A nanobody against the UPF0147 protein DRN87_00025

The starting design is a 116-residue nanobody that lies across a largely helical face of its target, the UPF0147 protein DRN87_00025 from the TACK group of archaea. All structures and outcomes described here are computed predictions, and none has been measured.

Target: MPRKISKEEIKQRIEEAVKILNTIANNRQIPRNIRRTAEETINLLHDESLTPATRAASAIQAIENMAYDPNMPLFARMWVWKAVALLEVIKD

Starting design: QLQLVESGGGLVQAGGSLRLSCTASGSTGVAGWFRQGPGKEREFVAVILWDGGRTYYVDSVKGRFTISRDNAKNTLYLQMNSLKSEDTAVYYCAAIGENEPENFYWGKGTRVTVSS

Structure prediction before any mutation:
């Protein structure tokens, strides 16, 4: 069921997703290609030339690619799915 | 502390089906299944988000496995159809607690053996 969320909740959800992505980007146990994708996704989420819904949708695609990478450590996989859950409610 | 207990593993012939269950001691948010085959690292199988909405699968099980949950029973399921020998593994339930979002929890695992 779609629900309307406030501008403040949207901002909070994006910030929480960014915190998860920063943890990934800064963890040397995570492969470099995944860490780079996390950094690029953070930049995307901060790109205010895009609507929040566009930022969320594009970020989810990048996060899904990280989640399917066979070299992603187990602990990070559940956090990645949490990031998807935070963002998926952000719609037009 | 969230506890997860898997059941439903066993020996099955290729082409057969099994249904795995994972009962949690409390409410879960994001929950999923992982597996570890002989001599392999533990790998992602399936996840179900928050409200019983979106599901995601590793490509090798798409169309054969279905993840679902029953929130009234705090139970996660994995329906495994058209089983192949490469599905042989210990299957682990994993979840993030609804009230403890920074920690994830693992079950002890349940063994699935697919014979040709």
């Amino acid at each position: 069921m779609p629900r309307k969320i406030s501008k403040e909740e949207i901002k909070q959800r994006i910030e929480e997703a960014v915190k998860i992505l920063n943890t990934i980007a800064n963890n040397r146990q995570i492969p470099r290609n995944i860490r780079r994708t996390a950094e690029e996704t953070i930049n995307l989420l901060h790109d205010e030339s895009l609507t929040p819904a566009t930022r969320a949708a594009s970020a989810i695609q990048a996060i899904e690619n990280m989640a399917y990478d066979p070299n992603m450590p187990l602990f990070a996989r559940m956090w990645v799915w949490k990031a998807v859950a935070l963002l998926e409610v952000i719609k037009d | 502390q969230l506890q997860l207990v898997e059941s439903g593993g066993g020996l099955v012939q290729a082409g057969g089906s099994l249904r795995l269950s994972c009962t949690a001691s409390g409410s879960t948010g994001v929950a999923g299944w992982f597996r570890q085959g002989p001599g392999k690292e533990r790998e992602f199988v399936a996840v179900i988000l928050w409200d019983g909405g979106r599901t995601y699968y590793v490509d090798s099980v798409k169309g054969r496995f279905t993840i679902s949950r029953d929130n009234a029973k705090n139970t996660l399921y994995l329906q495994m159809n058209s089983l192949k020998s490469e599905d042989t593994a210990v299957y682990y339930c994993a979840a993030i607690g609804e009230n403890e979002p920074e920690n994830f929890y693992w079950g002890k695992g349940t063994r699935v053996t697919v014979s040709s």

Residues are numbered sequentially along each chain, not by an antibody scheme. Binder residues V30, F44, V47, L49 and Y56 gather around target W81, while binder V30, F34, I96 and F104 surround target M78. Hydrogen bonds join binder Y56 to target E64 and the binder's backbone to target Y68 and K82. Each trial makes one change to the binder and is compared with the best design so far.

The first trial, L49M, replaces a leucine that rests against target W81, V84, A85 and E88. The variant is predicted to bind more weakly. It cannot be placed reliably on the target, so its contacts are unknown, but flexible methionine may fill the site less well than branched leucine.

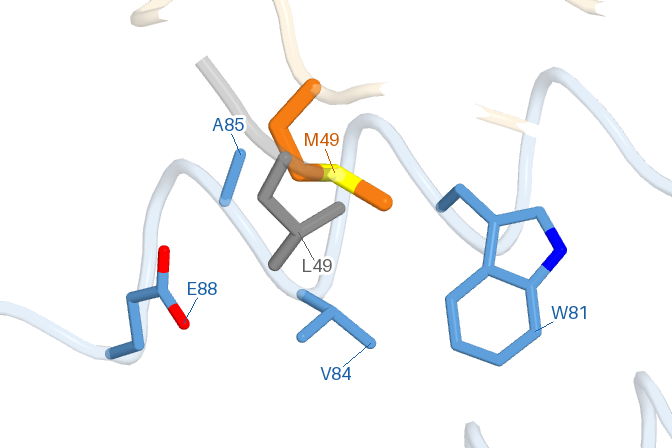
L49M beside target W81, V84, A85 and E88, with the old side chain gray, the new one orange and the target's residues blue. These views use one predicted model apiece and draw its polar contacts as dashes; the description keeps to bonds found in a majority of the models.

L49D puts an aspartate in place of the same leucine. Predicted binding is weaker, again without a dependable pose. A negative charge probably sits poorly between nonpolar side chains and the target's acidic E88.

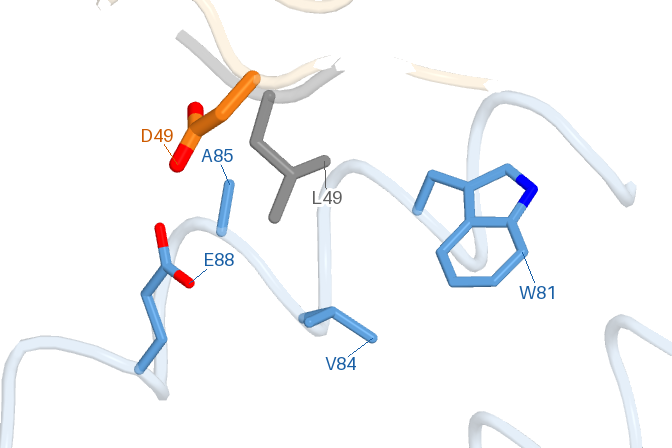
L49D laid onto the earlier design's pose, with target W81, V84, A85 and E88.

I96R alters an isoleucine that touches target M78 and K82. This variant is predicted to bind more weakly, and its placement is uncertain. Arginine plausibly spoils a nonpolar contact while bringing positive charge close to the lysine.

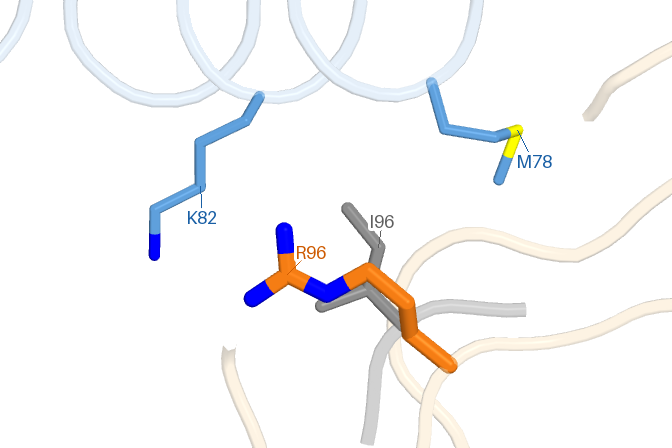
I96R with target M78 and K82.

V47T swaps a methyl group for a hydroxyl in a valine lying against target W81. The result is expected to bind more weakly, so the starting design stands. No reliable pose emerges, but since the two side chains are similar in size, the cost of burying a polar group is a likely cause.

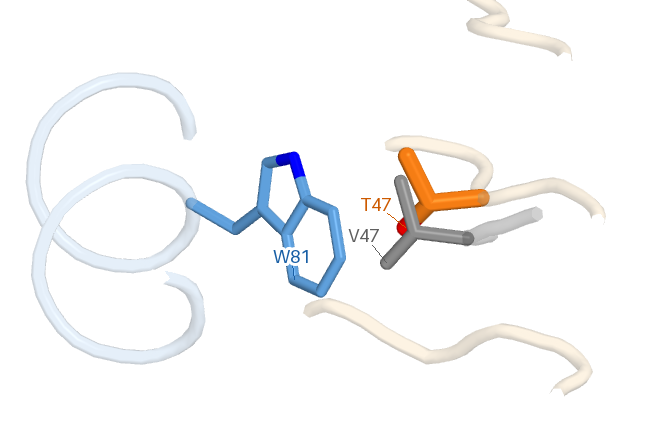
V47T next to target W81.

P101L replaces a proline in the third binding loop whose contact is a backbone hydrogen bond to target K82. The variant is predicted to bind far more tightly and becomes the best design so far. The leucine lies against target E16, K19, I20 and K82. Nearby, binder E100 gains a backbone hydrogen bond to target K82, and binder E102 now touches and hydrogen-bonds to target T23. Leucine probably adds buried nonpolar surface, and removing the rigid proline may also let the loop settle.

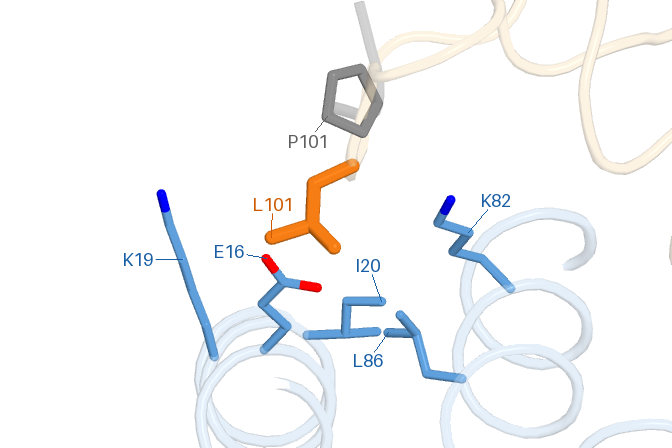
P101L with target E16, K19, I20, K82 and L86, the earlier binder laid onto the variant's pose.

E102F changes the glutamate that contacts target T23 and W79, hydrogen-bonding to the former by its side chain and to the latter through the backbone. The design is predicted to bind more tightly, and the change is carried forward with P101L. Phenylalanine gives up the bond to T23 but keeps the other contacts and reaches target K19 and I20. Covering this largely nonpolar patch seems to be worth more than the lost bond.

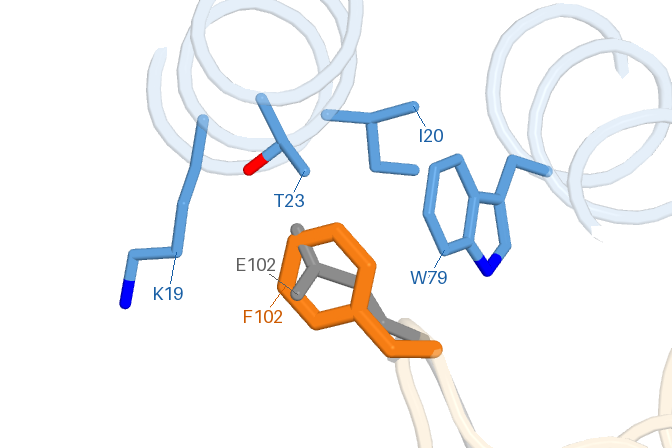
E102F among target K19, I20, T23 and W79.

G52S adds a side chain to a glycine that makes a backbone hydrogen bond with target E88. Predicted binding is about the same, and glycine stays. Serine also bonds to E88, while binder L49 loses touch with that residue and binder E98 gains a backbone bond to target K82. These shifts may simply cancel.

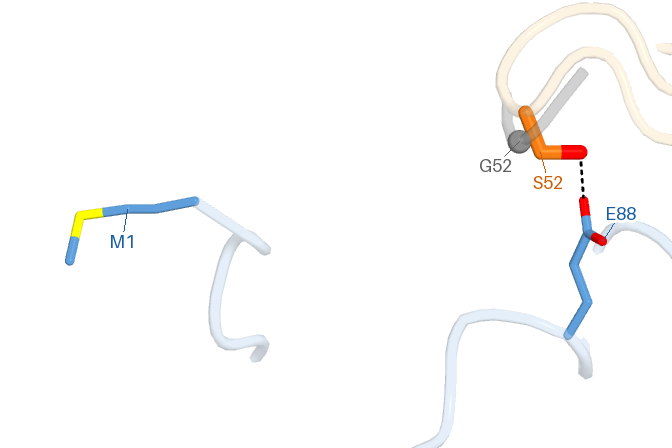
G52S near target M1 and E88.

E100R reverses the charge of a residue that meets target K82 through a backbone hydrogen bond. The variant is predicted to bind more weakly and is set aside. The bond persists, so the contacts do not explain the result, though repulsion from the target's lysines is possible.

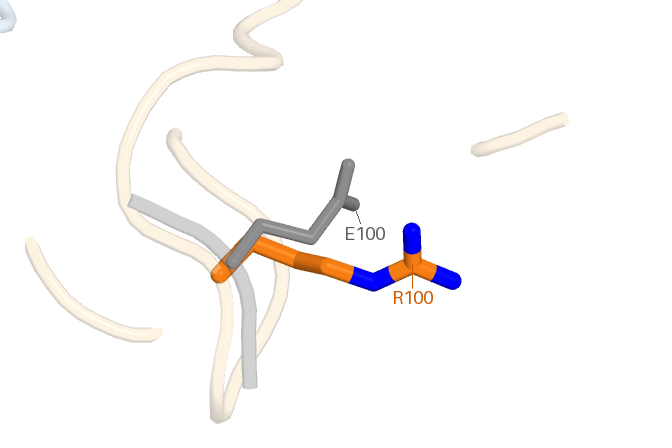
E100R, with no target residue close enough to be drawn.

V47Y puts an aromatic ring where valine touches target W81. Binding is predicted to be far weaker, and valine is retained. Tyrosine still touches W81, and binder E98 gains a backbone bond to target K82, but binder F44 loses target Y68 and W81, and binder F34 loses target R77. The larger side chain appears to push its neighbors off the surface.

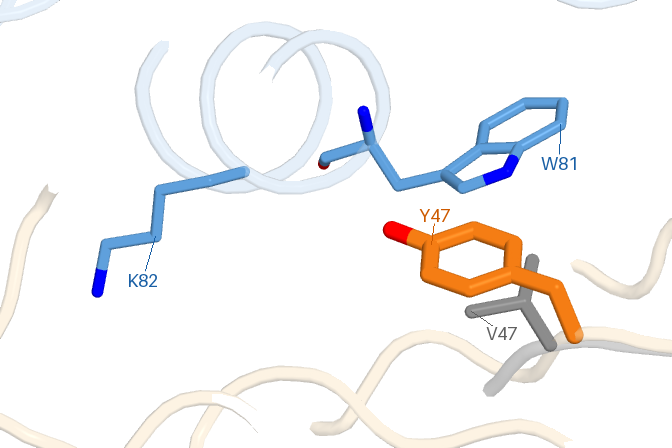
V47Y with target W81 and K82.

L101F enlarges the leucine that, in the best design so far, contacts target E16, I20 and K82. This variant is expected to bind more weakly and is dropped. The ring keeps those partners and adds target K19, but binder E100 loses its backbone bond to target K82. Making room for the ring may distort the loop.

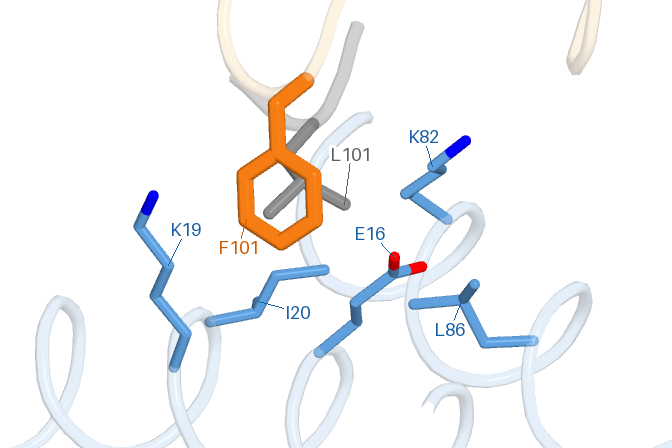
L101F among target E16, K19, I20, K82 and L86.

E98A trims a glutamate that only grazes target K82. Predicted binding is essentially unchanged, and the change is not kept. Alanine makes the same marginal contact, suggesting that this side chain contributes little.

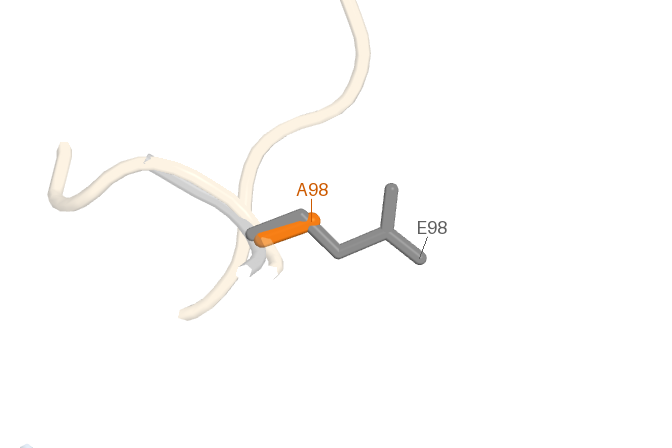
E98A, with no target residue near enough to appear.

F102V shrinks the side chain that spans target K19, I20, T23 and W79. The variant is predicted to bind more weakly, so phenylalanine remains. Valine keeps only the contact and backbone bond with W79, and is evidently too short to cover the rest of the patch.

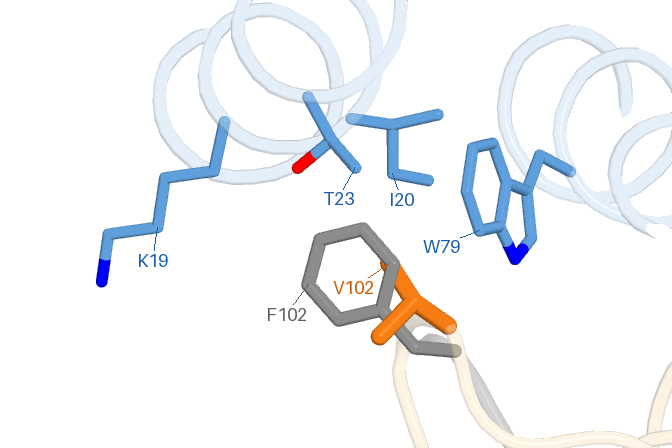
F102V with target K19, I20, T23 and W79.

F102Y adds a hydroxyl to that same ring. Weaker binding is predicted, and the change is discarded. Tyrosine hydrogen-bonds to target T23 but no longer touches target K19, and binder L101 parts from target E16. The new bond apparently does not repay the disturbed packing or the cost of stripping water from a polar group.

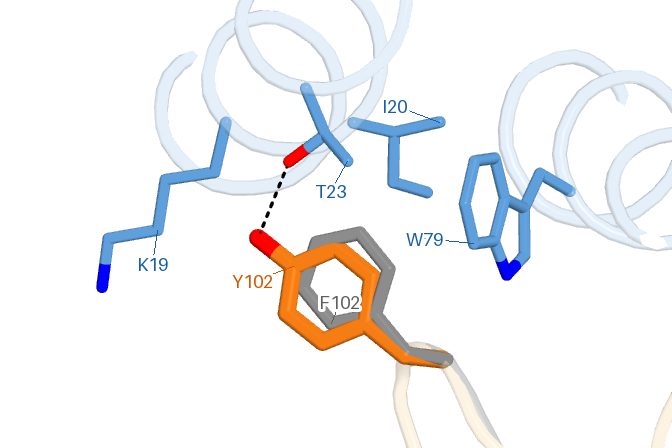
F102Y beside target K19, I20, T23 and W79.

L101H places histidine where leucine meets target E16, I20 and K82. It is predicted to bind more weakly, and leucine stays. The partners are the same, so contacts alone give no explanation. A flat, polar ring may match this surface less well than an aliphatic side chain.

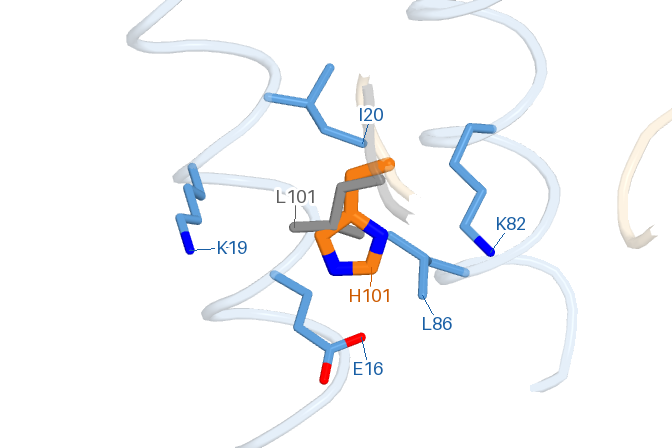
L101H with target E16, K19, I20, K82 and L86.

F104T replaces a phenylalanine lying against target F75, M78 and W79. The variant is predicted to bind more tightly and becomes the best design so far. Threonine touches only M78, but binder I96 now reaches target W79, and binder G97 and E98 gain backbone hydrogen bonds to target K82. The bulky ring may have kept the rest of the loop from seating closely.

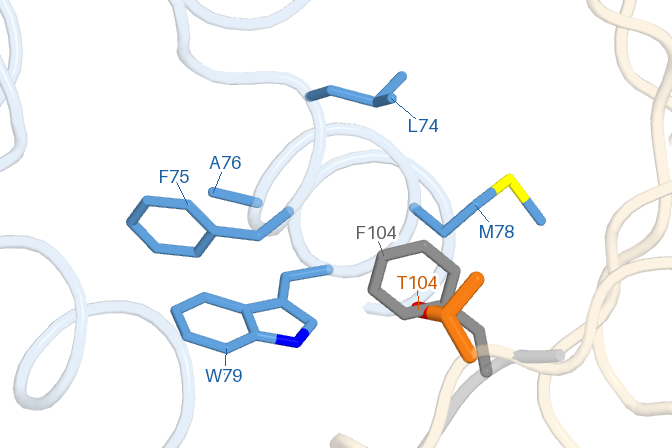
F104T near target L74, F75, A76, M78 and W79.

F102L exchanges the ring, which now contacts target I20, T23 and W79, for a branched chain. Predicted binding is about the same, and phenylalanine is kept. Leucine preserves those contacts and the backbone bond to W79, which suggests that nonpolar reach matters more here than aromaticity.

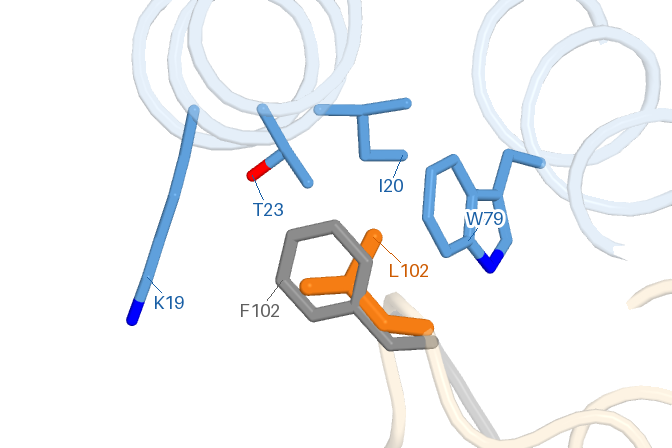
F102L with target K19, I20, T23 and W79.

L49K introduces a positive charge where leucine now touches target V84, A85 and E88. The variant is predicted to bind more weakly and is not adopted. Lysine forms a salt bridge with E88 but leaves V84. Binder G52 loses its backbone bond to E88, and binder D51 and R54 lose their salt bridges to target R13 and E64, respectively. The new ion pair seems a poor exchange for leucine's fit and the interactions around it.

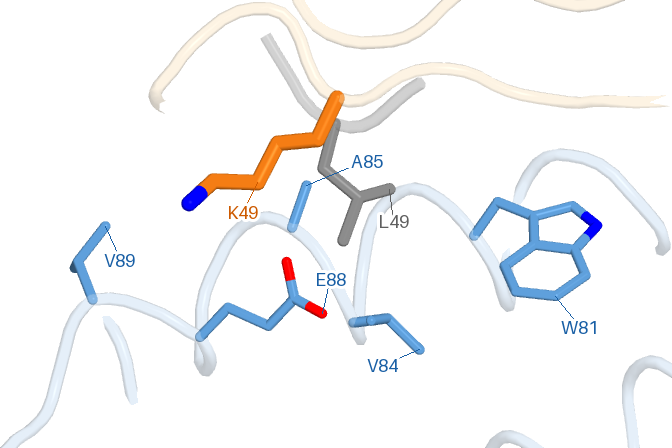
L49K among target W81, V84, A85, E88 and V89.

The best design overall carries P101L/E102F/F104T. It is predicted to bind far more tightly than the starting design, and its interface is modelled with confidence.

Final design: QLQLVESGGGLVQAGGSLRLSCTASGSTGVAGWFRQGPGKEREFVAVILWDGGRTYYVDSVKGRFTISRDNAKNTLYLQMNSLKSEDTAVYYCAAIGENELFNTYWGKGTRVTVSS

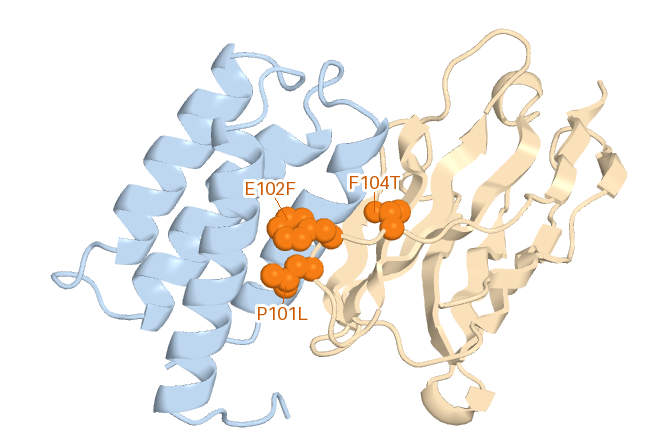
The whole final complex, with the target pale blue, the binder pale orange and the side chains of P101L/E102F/F104T as orange spheres.

The predictions favor a binder that covers the target's nonpolar surface with side chains of closely matched size. Along target W81, V84 and A85, that means a small valine at binder position 47 and leucine at 49. Against target M78, isoleucine is preferred to arginine at binder position 96, and threonine to phenylalanine at 104. The patch around target I20, T23 and W79 favors leucine at binder position 101 and either phenylalanine or leucine at 102.

In the model, polar contacts frame this core: the binder's backbone bonds to target Y68, W79, K82 and E88, and binder D51 and R54 form salt bridges. The predictions argue against charge at binder positions 49 and 96, arginine at 100, polarity or bulk at 47, proline or aromatic rings at 101, and short or polar side chains at 102. An added hydrogen bond or salt bridge is not favored where it costs the packing around it.